Substitutions in a nanobody designed against a RelE/ParE family toxin

The target was a type II toxin-antitoxin system RelE/ParE family toxin from Varibaculum, with this sequence: MSARYTVSYTRAAYNDLRGISSYISNSLLAPESAKRQTENLREQIRDLDTLPLRYPLVGWEPWRSMGIRRVAAGKYVIFYEVDENQEKVEVIRVVYSGRNLEEITKDLEK

The starting binder was a nanobody of 117 residues: QVQLQESGGGLVQPGGSLRLSCAASGSIYSLNFRGWYRQAPGKQRELVAAIITLSRTYYADSVKGRFTISRDNAKNTVYLQMNSLKPEDTAVYYCTALGIFSPGPYWGQGTQVTVSS

Here is the predicted structure of the unmutated complex.
């Protein structure tokens, strides 16, 4: 029987999502794109309720040793923690992945 | 800005116990990692114990079973209970706080723990 995890957001992650939606809708004047992007992010986050260990650990310390994982969702990266004993997932941050973030991640993986 | 204040260090005999406290104040909203490092003279600073967002804990192998980290969110304070202390635990202990993308780790001023007979 596969476990179904309870998925929650930190305050920072919740604010990340609101900021993403507000930026696309209000600054880029693209409310339908904002709705589509936030729906895609929420779906990816909701899907962490099953098999949440399937995505890789982040590449830098102390977060790798603490078991923090990452998953790509379009141009965003979702960072999250899994507690197998309590069957909980908590999304820590949702960030724009950009080239600078990818370069930083590569350097920290050395 | 974040400020961290350690307390609870001191001199203790081998086998004794101490409890360190680390009170946090300021913009602590996004700090996902709270921990303790220690540094003995001539040695590199090492992570001793940490607690993260789901109250999951980490311990260095050298302290497992002897040290316990805990958190009181109402007081924004993290504790390190140190039991069965050994001379090799002698060090300055620093509390730290960090967010995954914060501008850096924040550090307390350090508290001396000395274990000697």

The site on the target combined a hydrophobic patch (Trp60, Pro62, Trp63, Met66, Ile68, Phe79 and Ile92) with a more polar stretch of strands carrying Glu81, Asp83, Lys88, Glu90 and Arg93. The binder's CDR2 lay against Met66 and the acidic strand residues, CDR3 covered the two tryptophans and reached Arg93, and CDR1 touched both the patch and a helix bearing Arg11. Nanobody residues are numbered sequentially, without an antibody numbering scheme.

All the complexes were modeled, and the binding outcomes were predicted from them rather than measured. Each candidate was made from, and compared with, the best design so far, called the parent.

The first candidate, G99R in CDR3, came out far behind in the prediction. The binder's Gly99 had only grazed the target's Trp63, and with arginine there the nanobody could not be placed reliably. A long, charged side chain may have lacked room, or the loop may have needed glycine's backbone freedom.

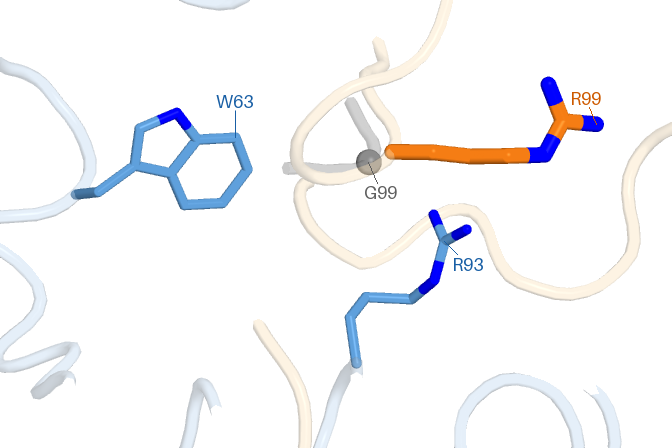
G99R beside the target's Trp63 and Arg93, with the old side chain in gray, the new one in orange and target residues in blue. Only one of the repeated predictions is pictured each time, with dashes for its possible hydrogen bonds; the text follows the consensus of the predictions, so the two can differ.

With R56Y+I100V, predicted affinity fell sharply, and no dependable complex emerged. In CDR2, Arg56 had formed a salt bridge with the target's Glu81 and a hydrogen bond to the backbone of its Met66. In CDR3, Ile100 had rested against the target's Trp60, Trp63, Phe79 and Arg93. This candidate alone could not show which substitution was responsible.

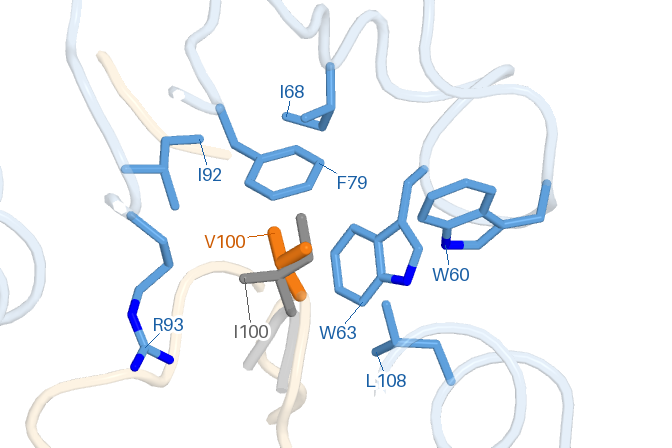
I100V among the target's Trp60, Trp63, Phe79 and Arg93.

L54G, in CDR2, made the nanobody less likely to bind, by the model, and left its position uncertain. The binder's Leu54 had lain across the target's Glu81, Asp83, Lys88, Val89 and Glu90, with a backbone hydrogen bond to Glu81. Even charged residues have nonpolar stems that a leucine can cover, and glycine presumably gave up that packing.

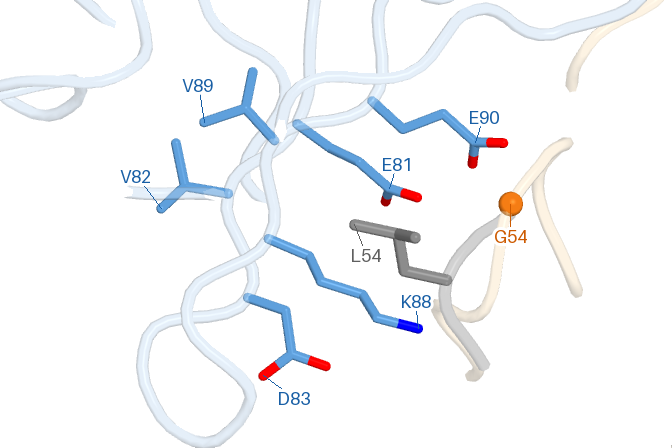
L54G with the target's Glu81, Asp83, Lys88, Val89 and Glu90.

R56N was predicted to boost binding. The binder's Asn56 lost arginine's salt bridge but kept the hydrogen bond to the backbone of the target's Met66, added one to the backbone of Val82, and bonded to Glu81 through its own main chain. Elsewhere, the binder's Ile52 reached the target's Ile68, while Ser55 and the Ile100 backbone gained hydrogen bonds to the target's Asp83 and Arg93, respectively. A short amide may have let the loop seat more closely. This candidate became the parent.

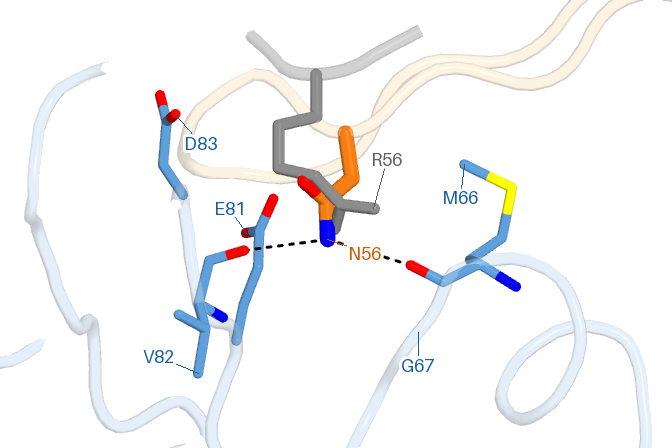
R56N with the target's Met66, Glu81, Val82 and Asp83.

A50F diminished predicted binding severely. The binder's Ala50, at the base of CDR2, had sat against the target's Met66, and the phenylalanine version found no convincing placement. Although an aromatic ring often pairs well with methionine, there was probably too little space for one here.

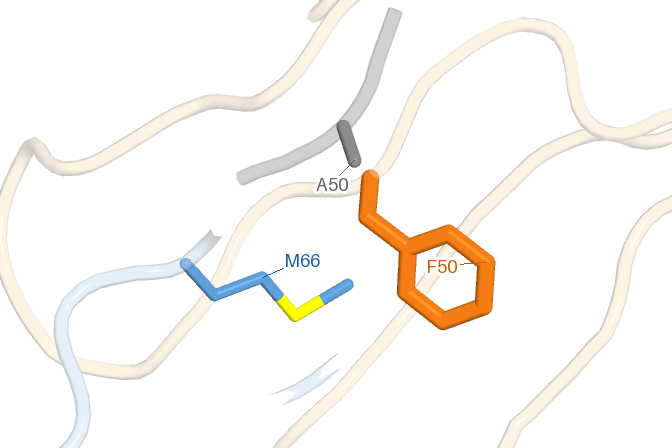
A50F next to the target's Met66.

The candidate with I100V alone came out far behind in the prediction, with no trustworthy complex. The binder's Ile100 had fitted among the target's Trp60, Trp63, Phe79 and Arg93. Valine is just one carbon smaller, which suggests that this aromatic pocket needed filling precisely. The substitution could also have been enough to explain the earlier R56Y+I100V result.

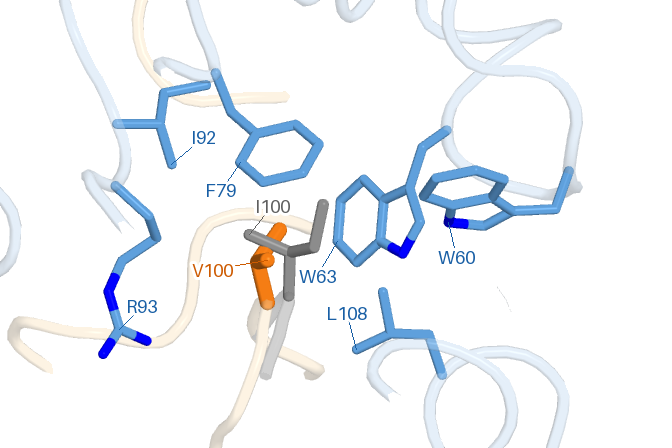
I100V with the target's Trp60, Trp63, Phe79 and Ile92.

T57N, in CDR2, left predicted affinity about unchanged and was not kept. The binder's Thr57 had only brushed the target's Met66, and asparagine made no lasting contact. Nearby contacts shifted both ways: the binder's Leu54, for example, gained the target's Val82 and lost Val89. Position 57 seemed peripheral.

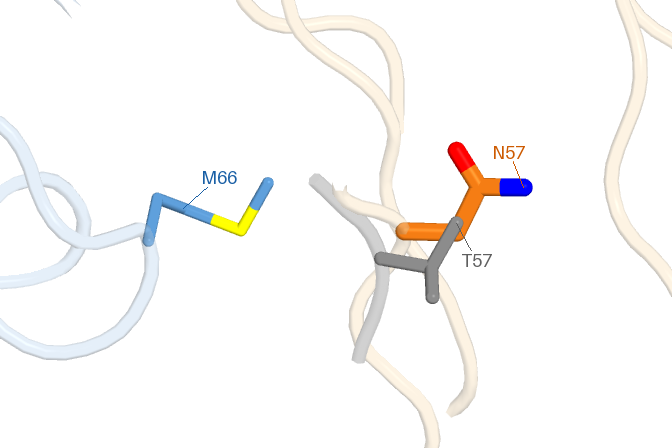
T57N near the target's Met66.

For A50I, predicted affinity decreased steeply. Alanine's contact with the target's Met66 gave way to a complex that could not be modeled with confidence. Isoleucine is hydrophobic like alanine, so its extra bulk was the likelier problem.

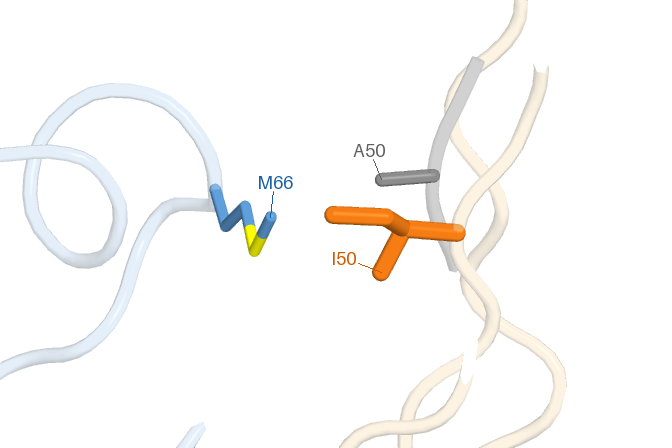
A50I beside the target's Met66.

F33Y+N56Y was much less likely to bind, by the model, and had no settled orientation. In CDR1, Phe33 had covered the target's Pro62, Trp63 and Met66, while the binder's Asn56 had bonded to the target's backbone. Burying a hydroxyl at 33 or replacing the small amide with a ring at 56 could each have been costly. Both candidates with Tyr56 fared badly, but neither tested it alone.

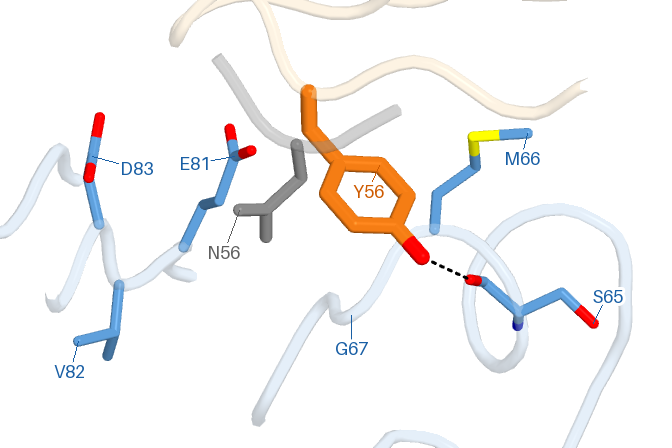
N56Y with the target's Met66, Glu81, Val82 and Asp83.

Y29R, in CDR1, was predicted to diminish binding greatly. The binder's Tyr29 had leaned on the target's Arg11 and Ala12, whereas arginine touched only Arg11. A hydrogen bond from the binder's Ser102 to the target's Arg93 also disappeared. Setting one positive charge against another, where an aromatic ring had been, may have added a penalty beyond these modest losses.

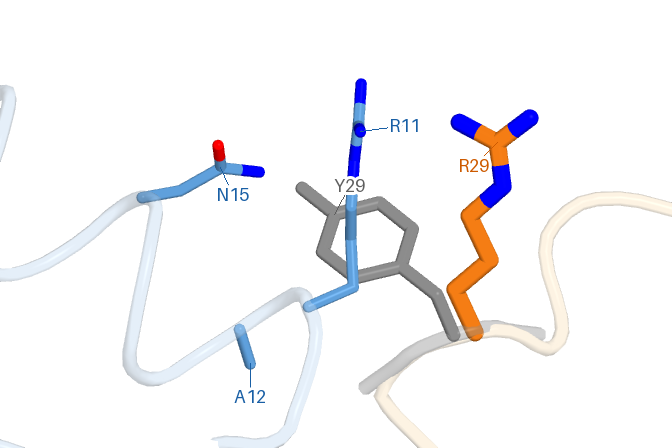
Y29R with the target's Arg11, Ala12 and Asn15.

I52G, in CDR2, came out about level in the prediction, so the parent stayed. The binder's Ile52 had contacted the target's Met66, Ile68 and Glu81, while glycine scarcely reached Met66 and Glu81. The binder's Phe33 traded the target's Pro62 for Ile68 and Ile92, and the binder's Leu47 picked up Pro62. This repacking may have offset the missing side chain and a lost hydrogen bond from the binder's Ser55 to the target's Asp83.

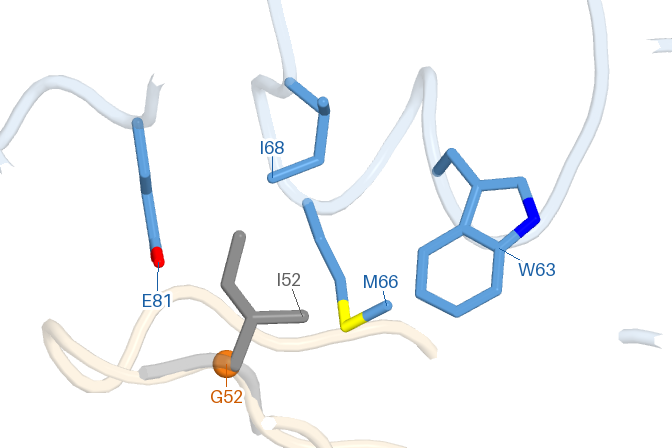
I52G with the target's Trp63, Met66, Ile68 and Glu81.

With A50V, predicted affinity again dropped a long way, and no reliable binding mode was found. Even valine's two additional carbons appeared to be too much where the binder's alanine had met the target's Met66.

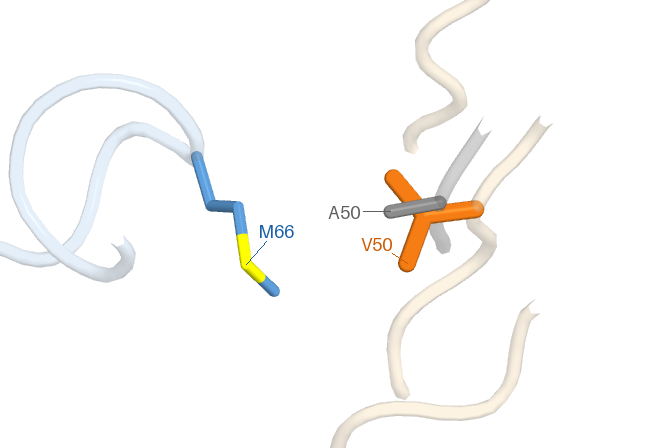
A50V next to the target's Met66.

N32D+I52M increased predicted affinity. The binder's Met52 kept isoleucine's contacts with the target's Met66, Ile68 and Glu81 and extended to Trp63, as a longer, flexible side chain can. In CDR1, Asp32 lay against the target's Trp63 and Ile92, just as asparagine had. The gain came despite the binder's Ile100 and Phe101 losing backbone hydrogen bonds to the target's Arg93, and Phe101 losing touch with its Trp60. Neither substitution was tested alone, so the credit belonged to the pair, and both passed into the new parent.

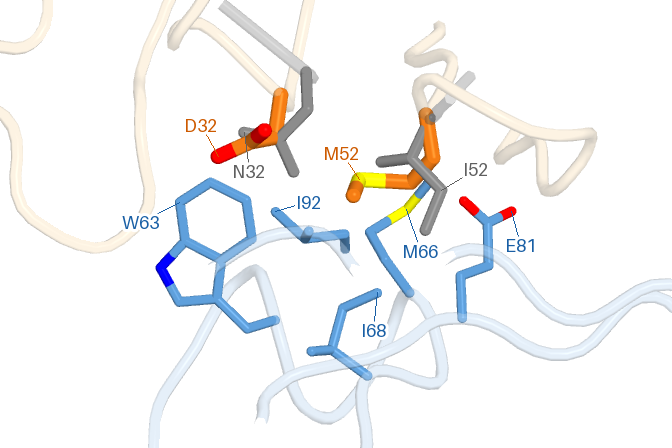
N32D+I52M with the target's Trp63, Met66, Ile68, Glu81 and Ile92.

L54N came out far behind in the prediction and gave no credible complex. In this parent, Leu54 had spanned the target's strands from Glu81 to Glu90, with backbone hydrogen bonds to both of those glutamates. Asparagine is close to leucine in size but polar. Together with L54G, this suggested that the position needed nonpolar bulk despite its charged surroundings.

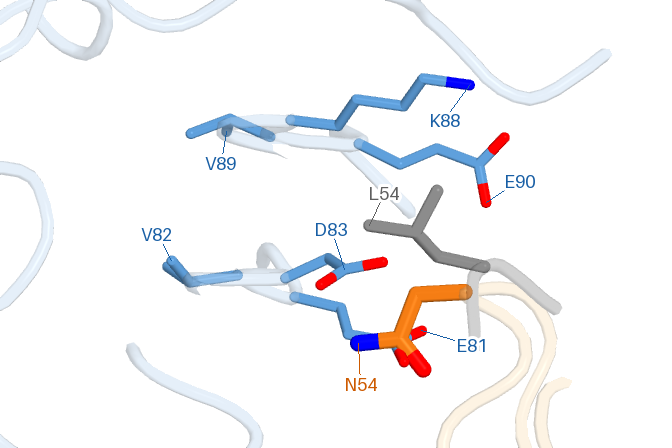
L54N laid onto the parent's pose, with the target's Glu81, Asp83, Lys88, Val89 and Glu90.

Predicted affinity fell with S55G. The binder's Ser55 had hydrogen-bonded to the target's Asp83 and, through its backbone, to Glu81, whereas glycine only skimmed Glu81. The binder's Thr53 also lost its bond to the target's Glu90, and the binder's Asn56 lost its bonds to the target's Met66 and Glu81. The binder's Phe101 regained the target's Trp60, but that apparently did not make up for a loosened CDR2 network.

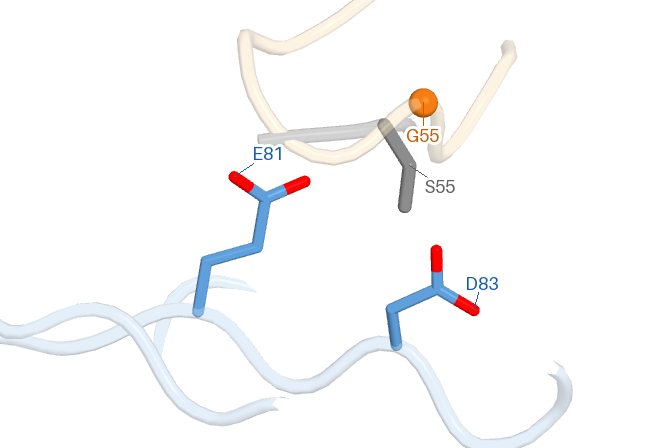
S55G with the target's Glu81 and Asp83.

A50Y made binding far less likely, by the model. With tyrosine replacing the alanine that had touched the target's Met66, the nanobody's placement was unresolved. Like phenylalanine, isoleucine and valine, it probably crowded a tight gap.

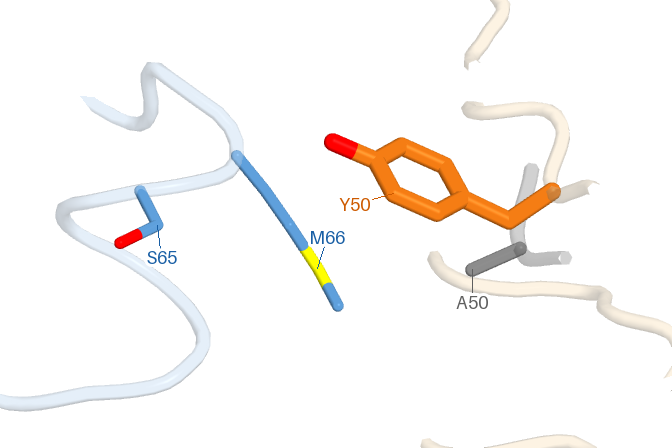
A50Y beside the target's Ser65 and Met66.

Predicted affinity rose with L98Q in CDR3. The binder's Leu98 had touched the target's Pro62 and Trp63, and glutamine kept only Trp63. Meanwhile the binder's Asp32 gained a hydrogen bond to the target's Trp63, and its Phe101 returned to the target's Trp60. Glutamine's own contacts did not explain the improvement, which may have come from these neighbors settling better. This candidate became the parent.

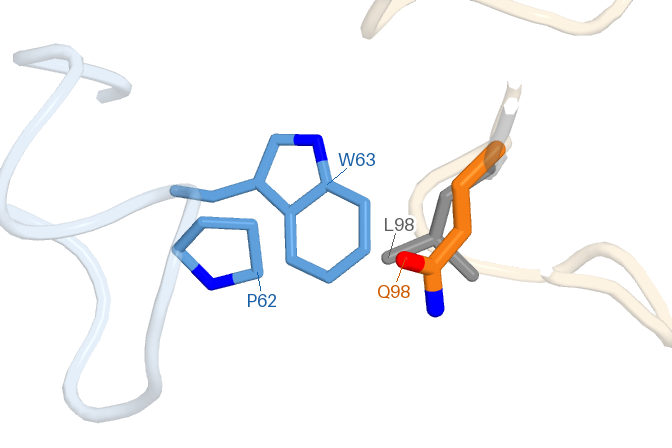
L98Q with the target's Pro62 and Trp63.

I100Y was predicted to diminish binding drastically, and no well-defined complex formed in the model. The binder's Ile100 had nestled against the target's Trp60, Trp63 and Phe79, where tyrosine was probably too large. Since the smaller valine had also fared badly, the pocket appeared to select for shape as well as hydrophobicity.

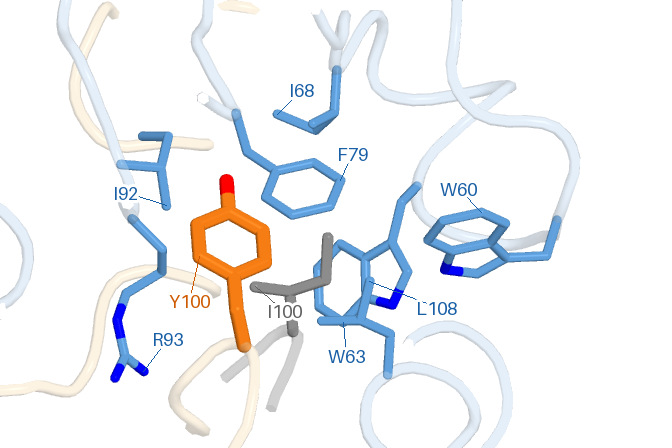
I100Y among the target's Trp60, Trp63, Phe79 and Arg93.

The best design overall carried N32D+I52M+R56N+L98Q. It came out far ahead of the starting nanobody in the prediction, and its interface was modeled with confidence.

Its sequence was: QVQLQESGGGLVQPGGSLRLSCAASGSIYSLDFRGWYRQAPGKQRELVAAIMTLSNTYYADSVKGRFTISRDNAKNTVYLQMNSLKPEDTAVYYCTAQGIFSPGPYWGQGTQVTVSS

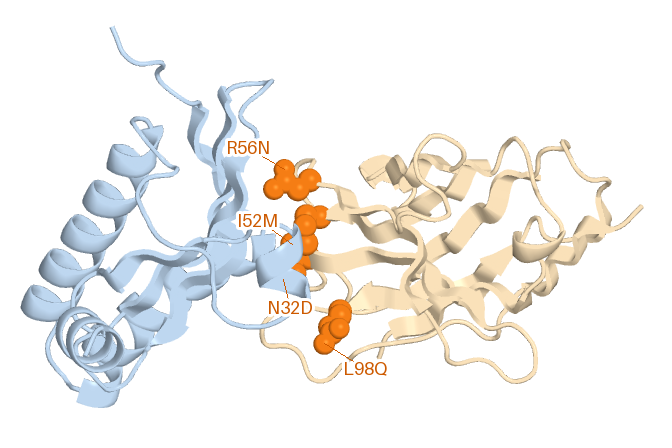
The whole final complex, with the target in pale blue, the binder in pale orange and the side chains that differ from the start as orange spheres.

Against this target, the predictions favored a close fit over the hydrophobic patch. The binder's Ile100 sat among the target's Trp60, Trp63 and Phe79, and neither valine nor tyrosine could replace it. The binder's Phe33 and Phe101 supplied aromatic packing, though neither was varied alone. Position 50, facing the target's Met66, favored alanine over every larger residue tried. Around the target's Trp63, the predictions preferred glutamine at binder position 98 and the pairing of Asp32 with Met52, although position 52 had also tolerated glycine.

Along the target's acidic strands, the predictions favored nonpolar Leu54 in the binder, flanked by short hydrogen-bonding residues: Thr53 toward the target's Glu90, Ser55 toward its Asp83, and Asn56 toward its Glu81 and the Met66 backbone. Asparagine did better at 56 than an arginine with a salt bridge, while neighboring position 57 accepted either threonine or asparagine. The changes the predictions argued against were added bulk at 50, resizing at 100, glycine at 54 or 55, a polar amide at 54, and arginine in place of the binder's Tyr29 or Gly99.